Engineer: The target is an Imm1 family immunity protein from Polymorphospora.

Target sequence: MKFAVQWGRNAAVPVATVEELDTVLDHITDERRPQMVNLFNPDHGDPWDEQRILQIGLGNPDRSFAYLDPDQVWAVDPTLEPASEPIWFNYGGTPTEYSTARTRIHPATARQAARDFLTTDGQRPGHIDWQPMTGQV

Starting nanobody, numbered sequentially: QVQLVESGGGLVQAGGSLRLSCAASGITSRRYDIGWYRQAPGKERELVAGIIFSTKITYYADSVKGRFTISRDNAKNTVYLQMNSLKPEDTAVYYCAAFSIRRFEPKYWGQGTQVTVSS

Predicted complex (target, then binder):
Amino acid sequence: MKFAVQWGRNAAVPVATVEELDTVLDHITDERRPQMVNLFNPDHGDPWDEQRILQIGLGNPDRSFAYLDPDQVWAVDPTLEPASEPIWFNYGGTPTEYSTARTRIHPATARQAARDFLTTDGQRPGHIDWQPMTGQV
Amino acid sequence: QVQLVESGGGLVQAGGSLRLSCAASGITSRRYDIGWYRQAPGKERELVAGIIFSTKITYYADSVKGRFTISRDNAKNTVYLQMNSLKPEDTAVYYCAAFSIRRFEPKYWGQGTQVTVSS
């Protein structure tokens, strides 16, 4: 399995194992700036294709998100109420507001989603409630 | 072939408004951002605003937050930049760009449209 992790304006970093993935995700978290993080297969297709990409939020201590494209679904922990205010993550180098409906998981859940995505070779992570949140902005 | 065609530039007084349009054609994937960049003389191109096709999330450079609004008309495959409360510092060539959500490096650029804000 061959995946890469991308965040900010950095070049994608290849990862092949959960240990390599966790090392990169730890580094991102230690930068102390909330980031949107892409996980995808770098060898699969033109960037214009429909390869599945997992996006997660890292670096906020309490809340995160996980989003699957092209599935267009967001992870939800049904026991975690929406935050009182939108949460900012750095999207490709730009601080970007994510809605309270879309930030309804803990950071540990986002990390586990990334591990599952890698170990299943890009399948939708299990044991997570995914919702399509159509019409959300 | 992918084409991005900007329109709506011009001369406007400080405090005025303009709306830029970016008509996109030849794009076969729905998987990217359309963004507006600008370049003032002697400066590097900088991101002004972007919109994510799939999530519809918008994002803005700090210098334009609260003044500029990016939007998309899916039926026309057109992205707009509404620029309000314009300042002389906003004077630049404005470029529409398309880039993959996994690289944040524009692959396609429009020709640019001049915006000039007089004091």
């Amino acid at each position: 399995m061959k995946f890469a992790v991308q965040w900010g304006r950095n070049a994608a970093v290849p990862v092949a194992t959960v240990e390599e993935l966790d090392t990169v995700l730890d580094h991102i978290t230690d930068e102390r700036r909330p980031q949107m993080v892409n996980l995808f297969n770098p060898d699969h297709g033109d960037p214009w294709d429909e390869q599945r990409i997992l996006q997660i939020g890292l670096g906020n201590p309490d809340r995160s998100f996980a989003y699957l494209d092209p599935d267009q679904v967001w992870a939800v922990d049904p026991t975690l109420e929406p935050a009182s205010e939108p949460i900012w993550f750095n999207y490709g180098g730009t601080p970007t507001e994510y809605s309270t409906a879309r930030t309804r998981i803990h950071p540990a859940t986002a990390r586990q989603a990334a591990r599952d995505f890698l170990t299943t070779d890009g399948q939708r992570p299990g044991h997570i409630d995914w919702q399509p949140m159509t019409g959300q902005v | 072939q992918v084409q991005l065609v900007e329109s709506g530039g011009g001369l406007v007084q400080a405090g005025g408004s303009l709306r830029l349009s970016c008509a996109a054609s030849g794009i076969t994937s729905r998987r990217y951002d359309i963004g507006w960049y600008r370049q003032a003389p002697g400066k590097e191109r900088e991101l002004v605003a972007g919109i994510i096709f799939s999530t519809k999330i918008t994002y803005y450079a700090d210098s334009v937050k609260g003044r500029f609004t990016i939007s998309r008309d899916n039926a026309k495959n057109t992205v707009y930049l509404q620029m309000n409360s314009l300042k002389p510092e906003d004077t630049a060539v404005y470029y529409c760009a398309a880039f993959s959500i996994r690289r944040f490096e524009p692959k396609y650029w429009g020709q640019g449209t001049q915006v000039t804000v007089s004091s």

Analyst: All structures and binding changes here are computed predictions, unconfirmed by measurement.

Engineer: Does R31D/Y59L/K107Y make the nanobody a weaker binder?

Analyst: Yes, it is predicted to be weaker, so the start remains the parent, the design each round builds on. In the binder's CDR1, R31 hydrogen-bonds to the backbone of target D49 and Q51 and forms a salt bridge with D69. Aspartate loses all that and brings negative charge toward an acidic patch. Binder L59 also loses target T94, while Y107 adds contact with target P47. Position 31 is a plausible culprit, but the edits are not separated.

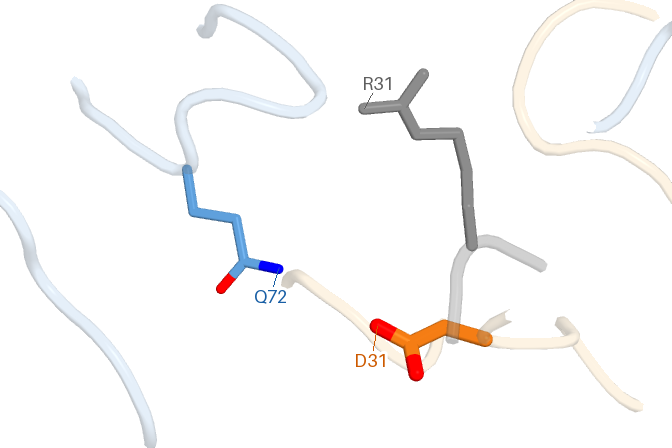
R31D near target Q72, with the old binder overlaid on the new pose, the old side chain gray, the new one orange and the target blue. These views use one predicted model apiece and draw its polar contacts as dashes; the text goes by what most predictions agree on, which may be fewer bonds.

Engineer: Does R31W/S54G/Y59Q improve binding?

Analyst: No, it is a predicted regression, and the parent stays. Tryptophan gives up the arginine's polar network and only grazes target W48. Glycine removes the CDR2 hydroxyl that bonds to target Y67 and D69. Binder Q59 gains a hydrogen bond to target T96 but leaves Y91. Any of these losses could contribute.

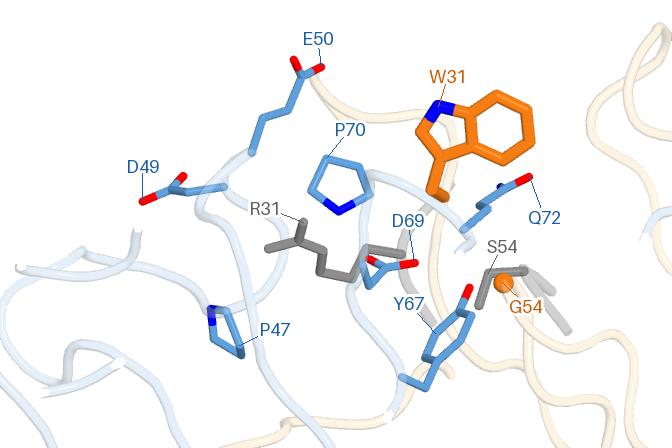
R31W and S54G with target P47, D49, E50, Y67, D69, P70 and Q72.

Engineer: What is your verdict on I101V: a help, a hindrance or neither?

Analyst: Neither, by prediction, so it is not kept. This CDR3 residue retains its backbone hydrogen bond to target N38, while the shorter valine no longer reaches target I53. That bit of packing appears dispensable.

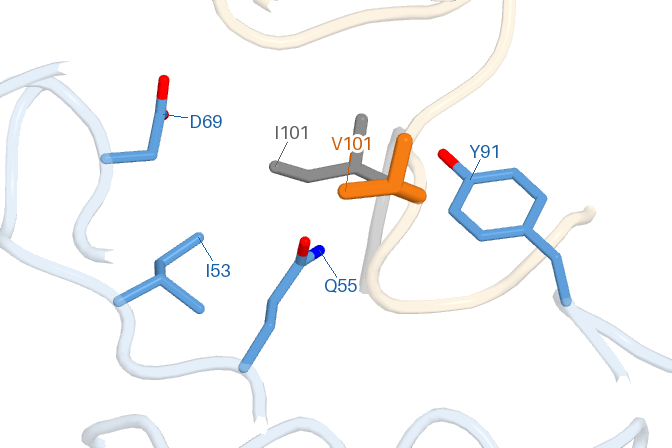
I101V with target I53, Q55, D69 and Y91.

Engineer: Does R103S strengthen the binder's hold?

Analyst: Yes, modelled binding strengthens, and this becomes the parent. Neither arginine nor serine makes lasting contact with the target from this CDR3 position. Elsewhere, binder S54 trades its hydrogen bond to target D69 for a backbone bond to Q72. The contacts do not clearly explain the gain.

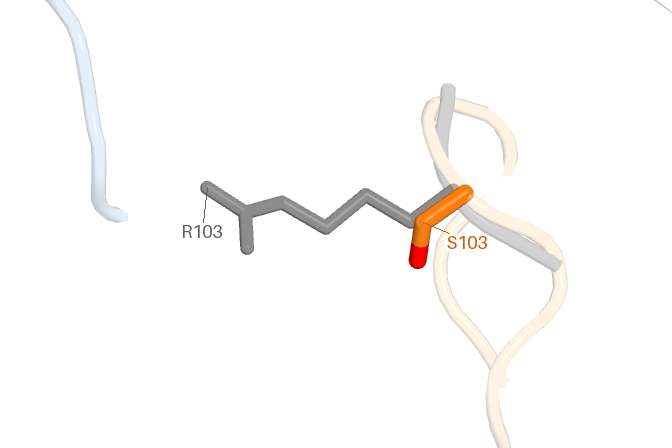
R103S, with no target residue near enough to draw.

Engineer: Is S54K/F104L/Y108K a weaker binder?

Analyst: Yes, far weaker in the prediction, and it is dropped. Binder F104 in CDR3 lies against target Q6, M36, Y91 and G92, whereas leucine reaches only Y91 and G92. Binder K108 loses the tyrosine's contact with target W48. Binder K54 does form salt bridges with target E50 and D69, but these apparently cannot offset the lost aromatic packing.

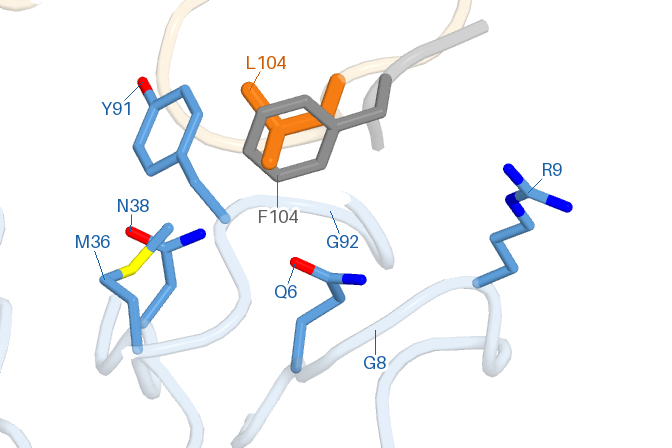
F104L with target Q6, G8, R9, M36, N38, Y91 and G92.

Engineer: Is Y32W/F104L/Y108V an improvement?

Analyst: No, computed binding regresses, so the parent stands. Leucine again loses target Q6 and M36, and valine only brushes W48. Binder W32 keeps target W48 but loses P47. Both rounds containing F104L also remove the ring at 108, so I cannot divide the blame.

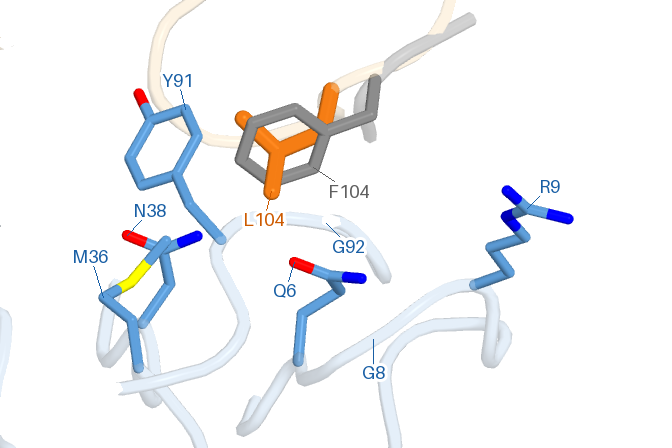
F104L in this variant, with target residues including Q6, M36, Y91 and G92.

Engineer: Does S29T/D33E/S100K help, hinder or do neither?

Analyst: It is predicted to hinder greatly, and is discarded. Binder T29 loses serine's hydrogen bond to the backbone of target P47, while E33 retains target Y91. Binder K100 lies against target P47 and W48, and neighbouring I101 loses its backbone bond to target N38. The longer lysine may shift CDR3, though these modest changes hardly explain so large a drop.

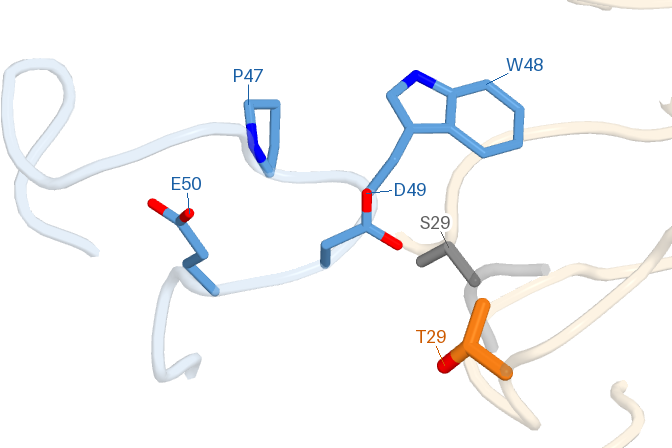
S29T with target P47, W48, D49 and E50.

Engineer: Does R102L strengthen binding?

Analyst: Yes, the prediction is stronger, making this the new parent. Binder R102 rests on target F40 and I53, both hydrophobic. Leucine keeps them and adds N38, probably suiting the patch because it brings no charge to bury. Binder R30 also gains a salt bridge with target D69, and binder I57 meets the target's own R102.

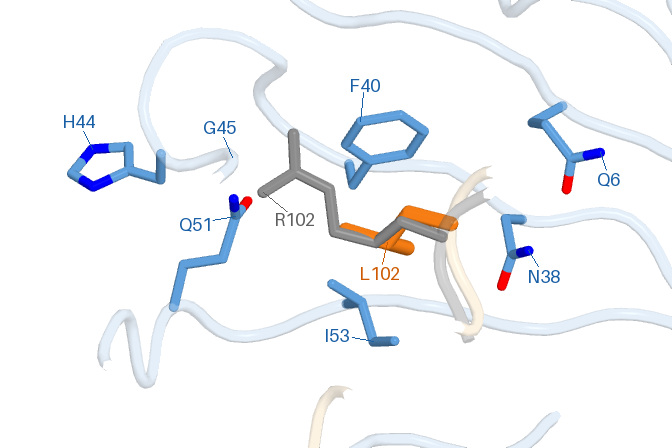
R102L with target residues including N38, F40 and I53.

Engineer: Does Y32S/I52G/Y59N weaken the binder?

Analyst: Yes, it is expected to bind more weakly, and is not kept. Binder I52 and Y59 both press against target Y91, and neither replacement does. Binder D33 loses its packing there too. Binder S32 picks up target W48 and N59 hydrogen-bonds to target T96, but uncovering Y91 probably costs more.

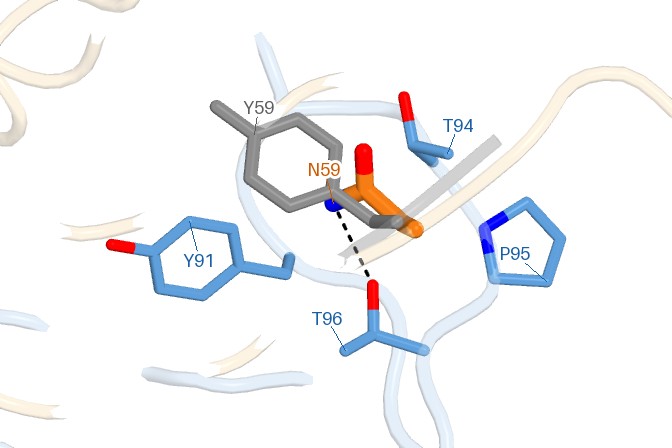
Y59N with target Y91, T94, P95 and T96.

Engineer: Does S54A represent an improvement?

Analyst: No, predicted binding is neither better nor worse, so serine stays. Alanine loses the hydrogen bond to target Y67 and the backbone bond to Q72. They may be worth little overall, since polar groups give up bonds to water to form them.

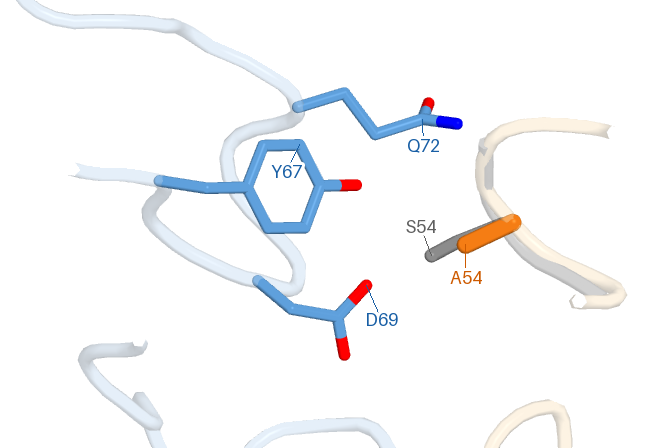
S54A with target Y67, D69 and Q72.

Engineer: Is T55I a help, a hindrance or neither?

Analyst: A large predicted hindrance, so the parent is unchanged. Binder T55 in CDR2 sits against target Y67 and W74, with a backbone bond to target R102. Isoleucine keeps these and adds Y98, but binder S54's bonds rearrange and I57 loses target R102. I infer that the site tolerates a bulkier, wholly nonpolar side chain poorly, despite the added contact.

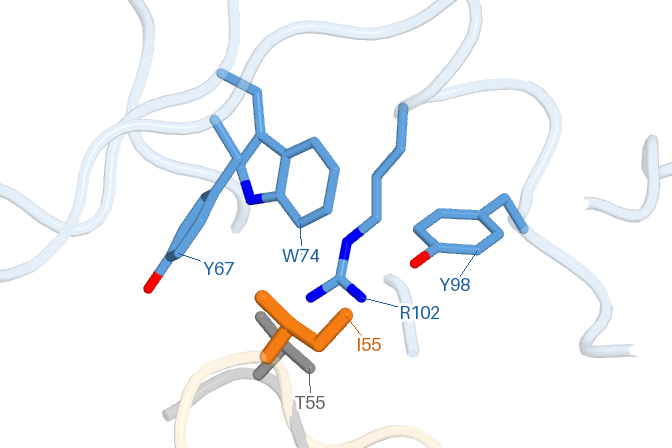
T55I with target Y67, W74, Y98 and R102.

Engineer: Does R31Q/K56G/F99W tighten the hold on the target?

Analyst: Yes, computed binding is stronger, and all three edits enter the parent. Binder Q31 keeps the bond to target Q51's backbone, hydrogen-bonds to D69 and lies against E50. Nearby, binder S29 and Y32 gain contacts with target W48, and R30 trades its salt bridge for a backbone bond to target E50. Binder G56 and W99 only skim the target. A better-seated CDR1 is a reasonable explanation, but no single edit can take the credit.

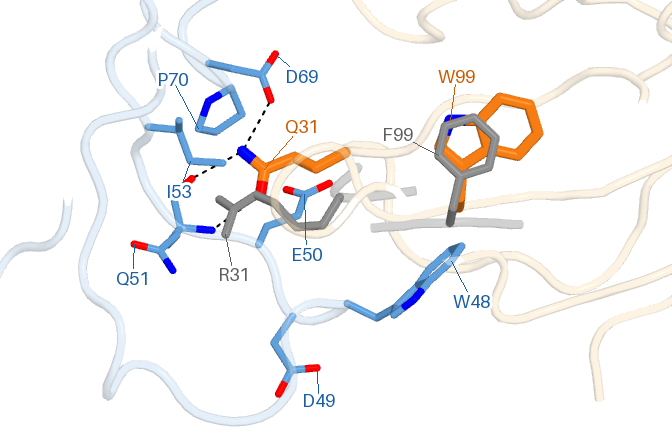
R31Q and F99W with target W48, D49, E50, Q51, I53, D69 and P70.

Engineer: Does Y108F make it a weaker binder?

Analyst: Not weaker, just equivalent in the prediction, so tyrosine stays. Either ring rests on target W48, suggesting that the hydroxyl adds little.

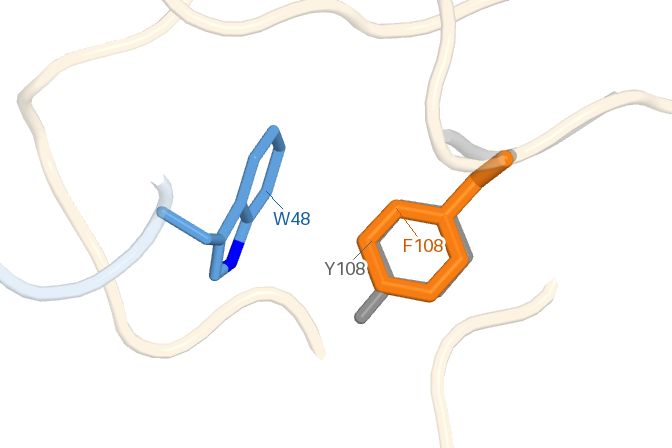
Y108F with target W48.

Engineer: Does T55V improve on the parent?

Analyst: No, it is a modelled regression and is dropped. Valine preserves the contacts with target Y67, W74 and R102, although others shift, and binder K107 loses its salt bridge with target D46. Valine is about threonine's size, with a methyl replacing the hydroxyl, so polarity seems to matter here as well as bulk.

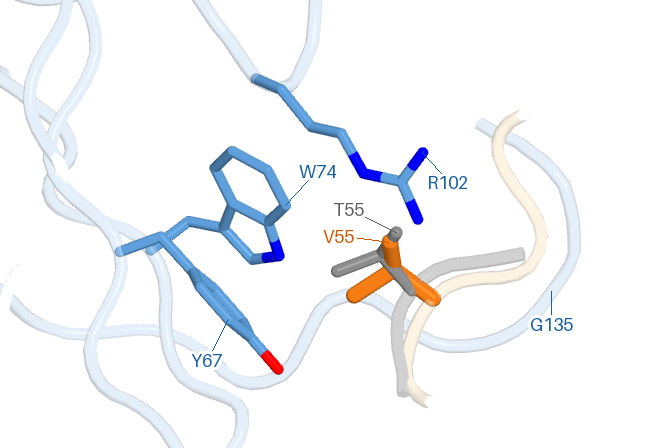
T55V with target Y67, W74, R102 and G135.

Engineer: What is the verdict on K107S?

Analyst: Neither help nor hindrance is predicted, and lysine stays. Serine loses the salt bridge to target D46 and the contact with W48, while binder I27 comes against W48. That may compensate, or the salt bridge may simply contribute little.

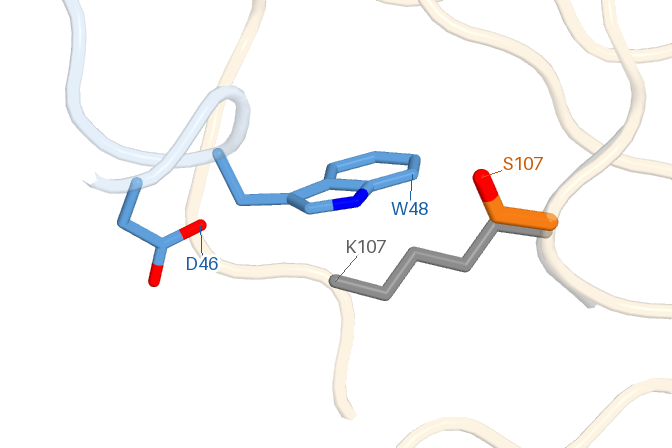
K107S with target D46 and W48.

Engineer: Does Y32W/T55N/Y59S strengthen binding?

Analyst: No, predicted binding weakens, so the parent stands. Binder W32 gains a hydrogen bond to target P47's backbone, but N55 loses the backbone bond to target R102, and S59 falls short of target Y91. Those losses plausibly outweigh the gain, though this round isolates neither.

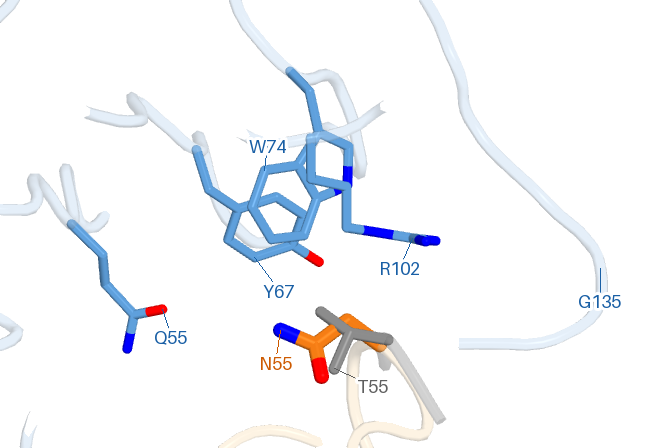
T55N with target Q55, Y67, W74, R102 and G135.

Engineer: Which design is best overall?

Analyst: The one carrying R31Q/K56G/F99W/R102L/R103S. It is predicted to bind far better than the start, with a confidently modelled interface.

Final sequence: QVQLVESGGGLVQAGGSLRLSCAASGITSRQYDIGWYRQAPGKERELVAGIIFSTGITYYADSVKGRFTISRDNAKNTVYLQMNSLKPEDTAVYYCAAWSILSFEPKYWGQGTQVTVSS

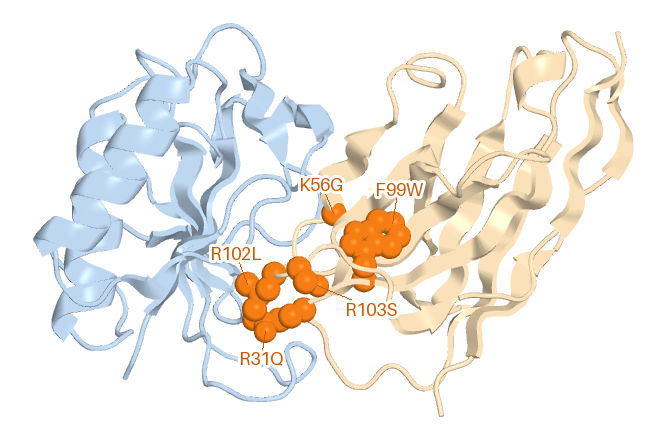
The final complex, with the target pale blue, the binder pale orange and side chains that differ from the start as orange spheres.

Engineer: What does this target want from a binder?

Analyst: The predictions favor covering its aromatic and hydrophobic patches. Binder D33, I52, Y59 and F104 surround target Y91, while Y32 and a ring at 108 meet target W48. Leucine at binder 102 suits target F40 and I53 better than arginine, beside binder I101's backbone bond to target N38. At binder 55, small, polar threonine is preferred against target Y67 and W74. The acidic region around target E50 and D69 appears to suit a hydrogen-bond donor such as binder Q31. Serine is favored over arginine at binder 103, for unclear reasons.

They argue against valine or isoleucine at binder 55 and, on the weaker evidence of combined edits, against aspartate or tryptophan at 31 and smaller side chains at 52, 59 or 104. There is more latitude at 54, 101 and 107, where alanine, valine and serine respectively each leave predicted binding about unchanged.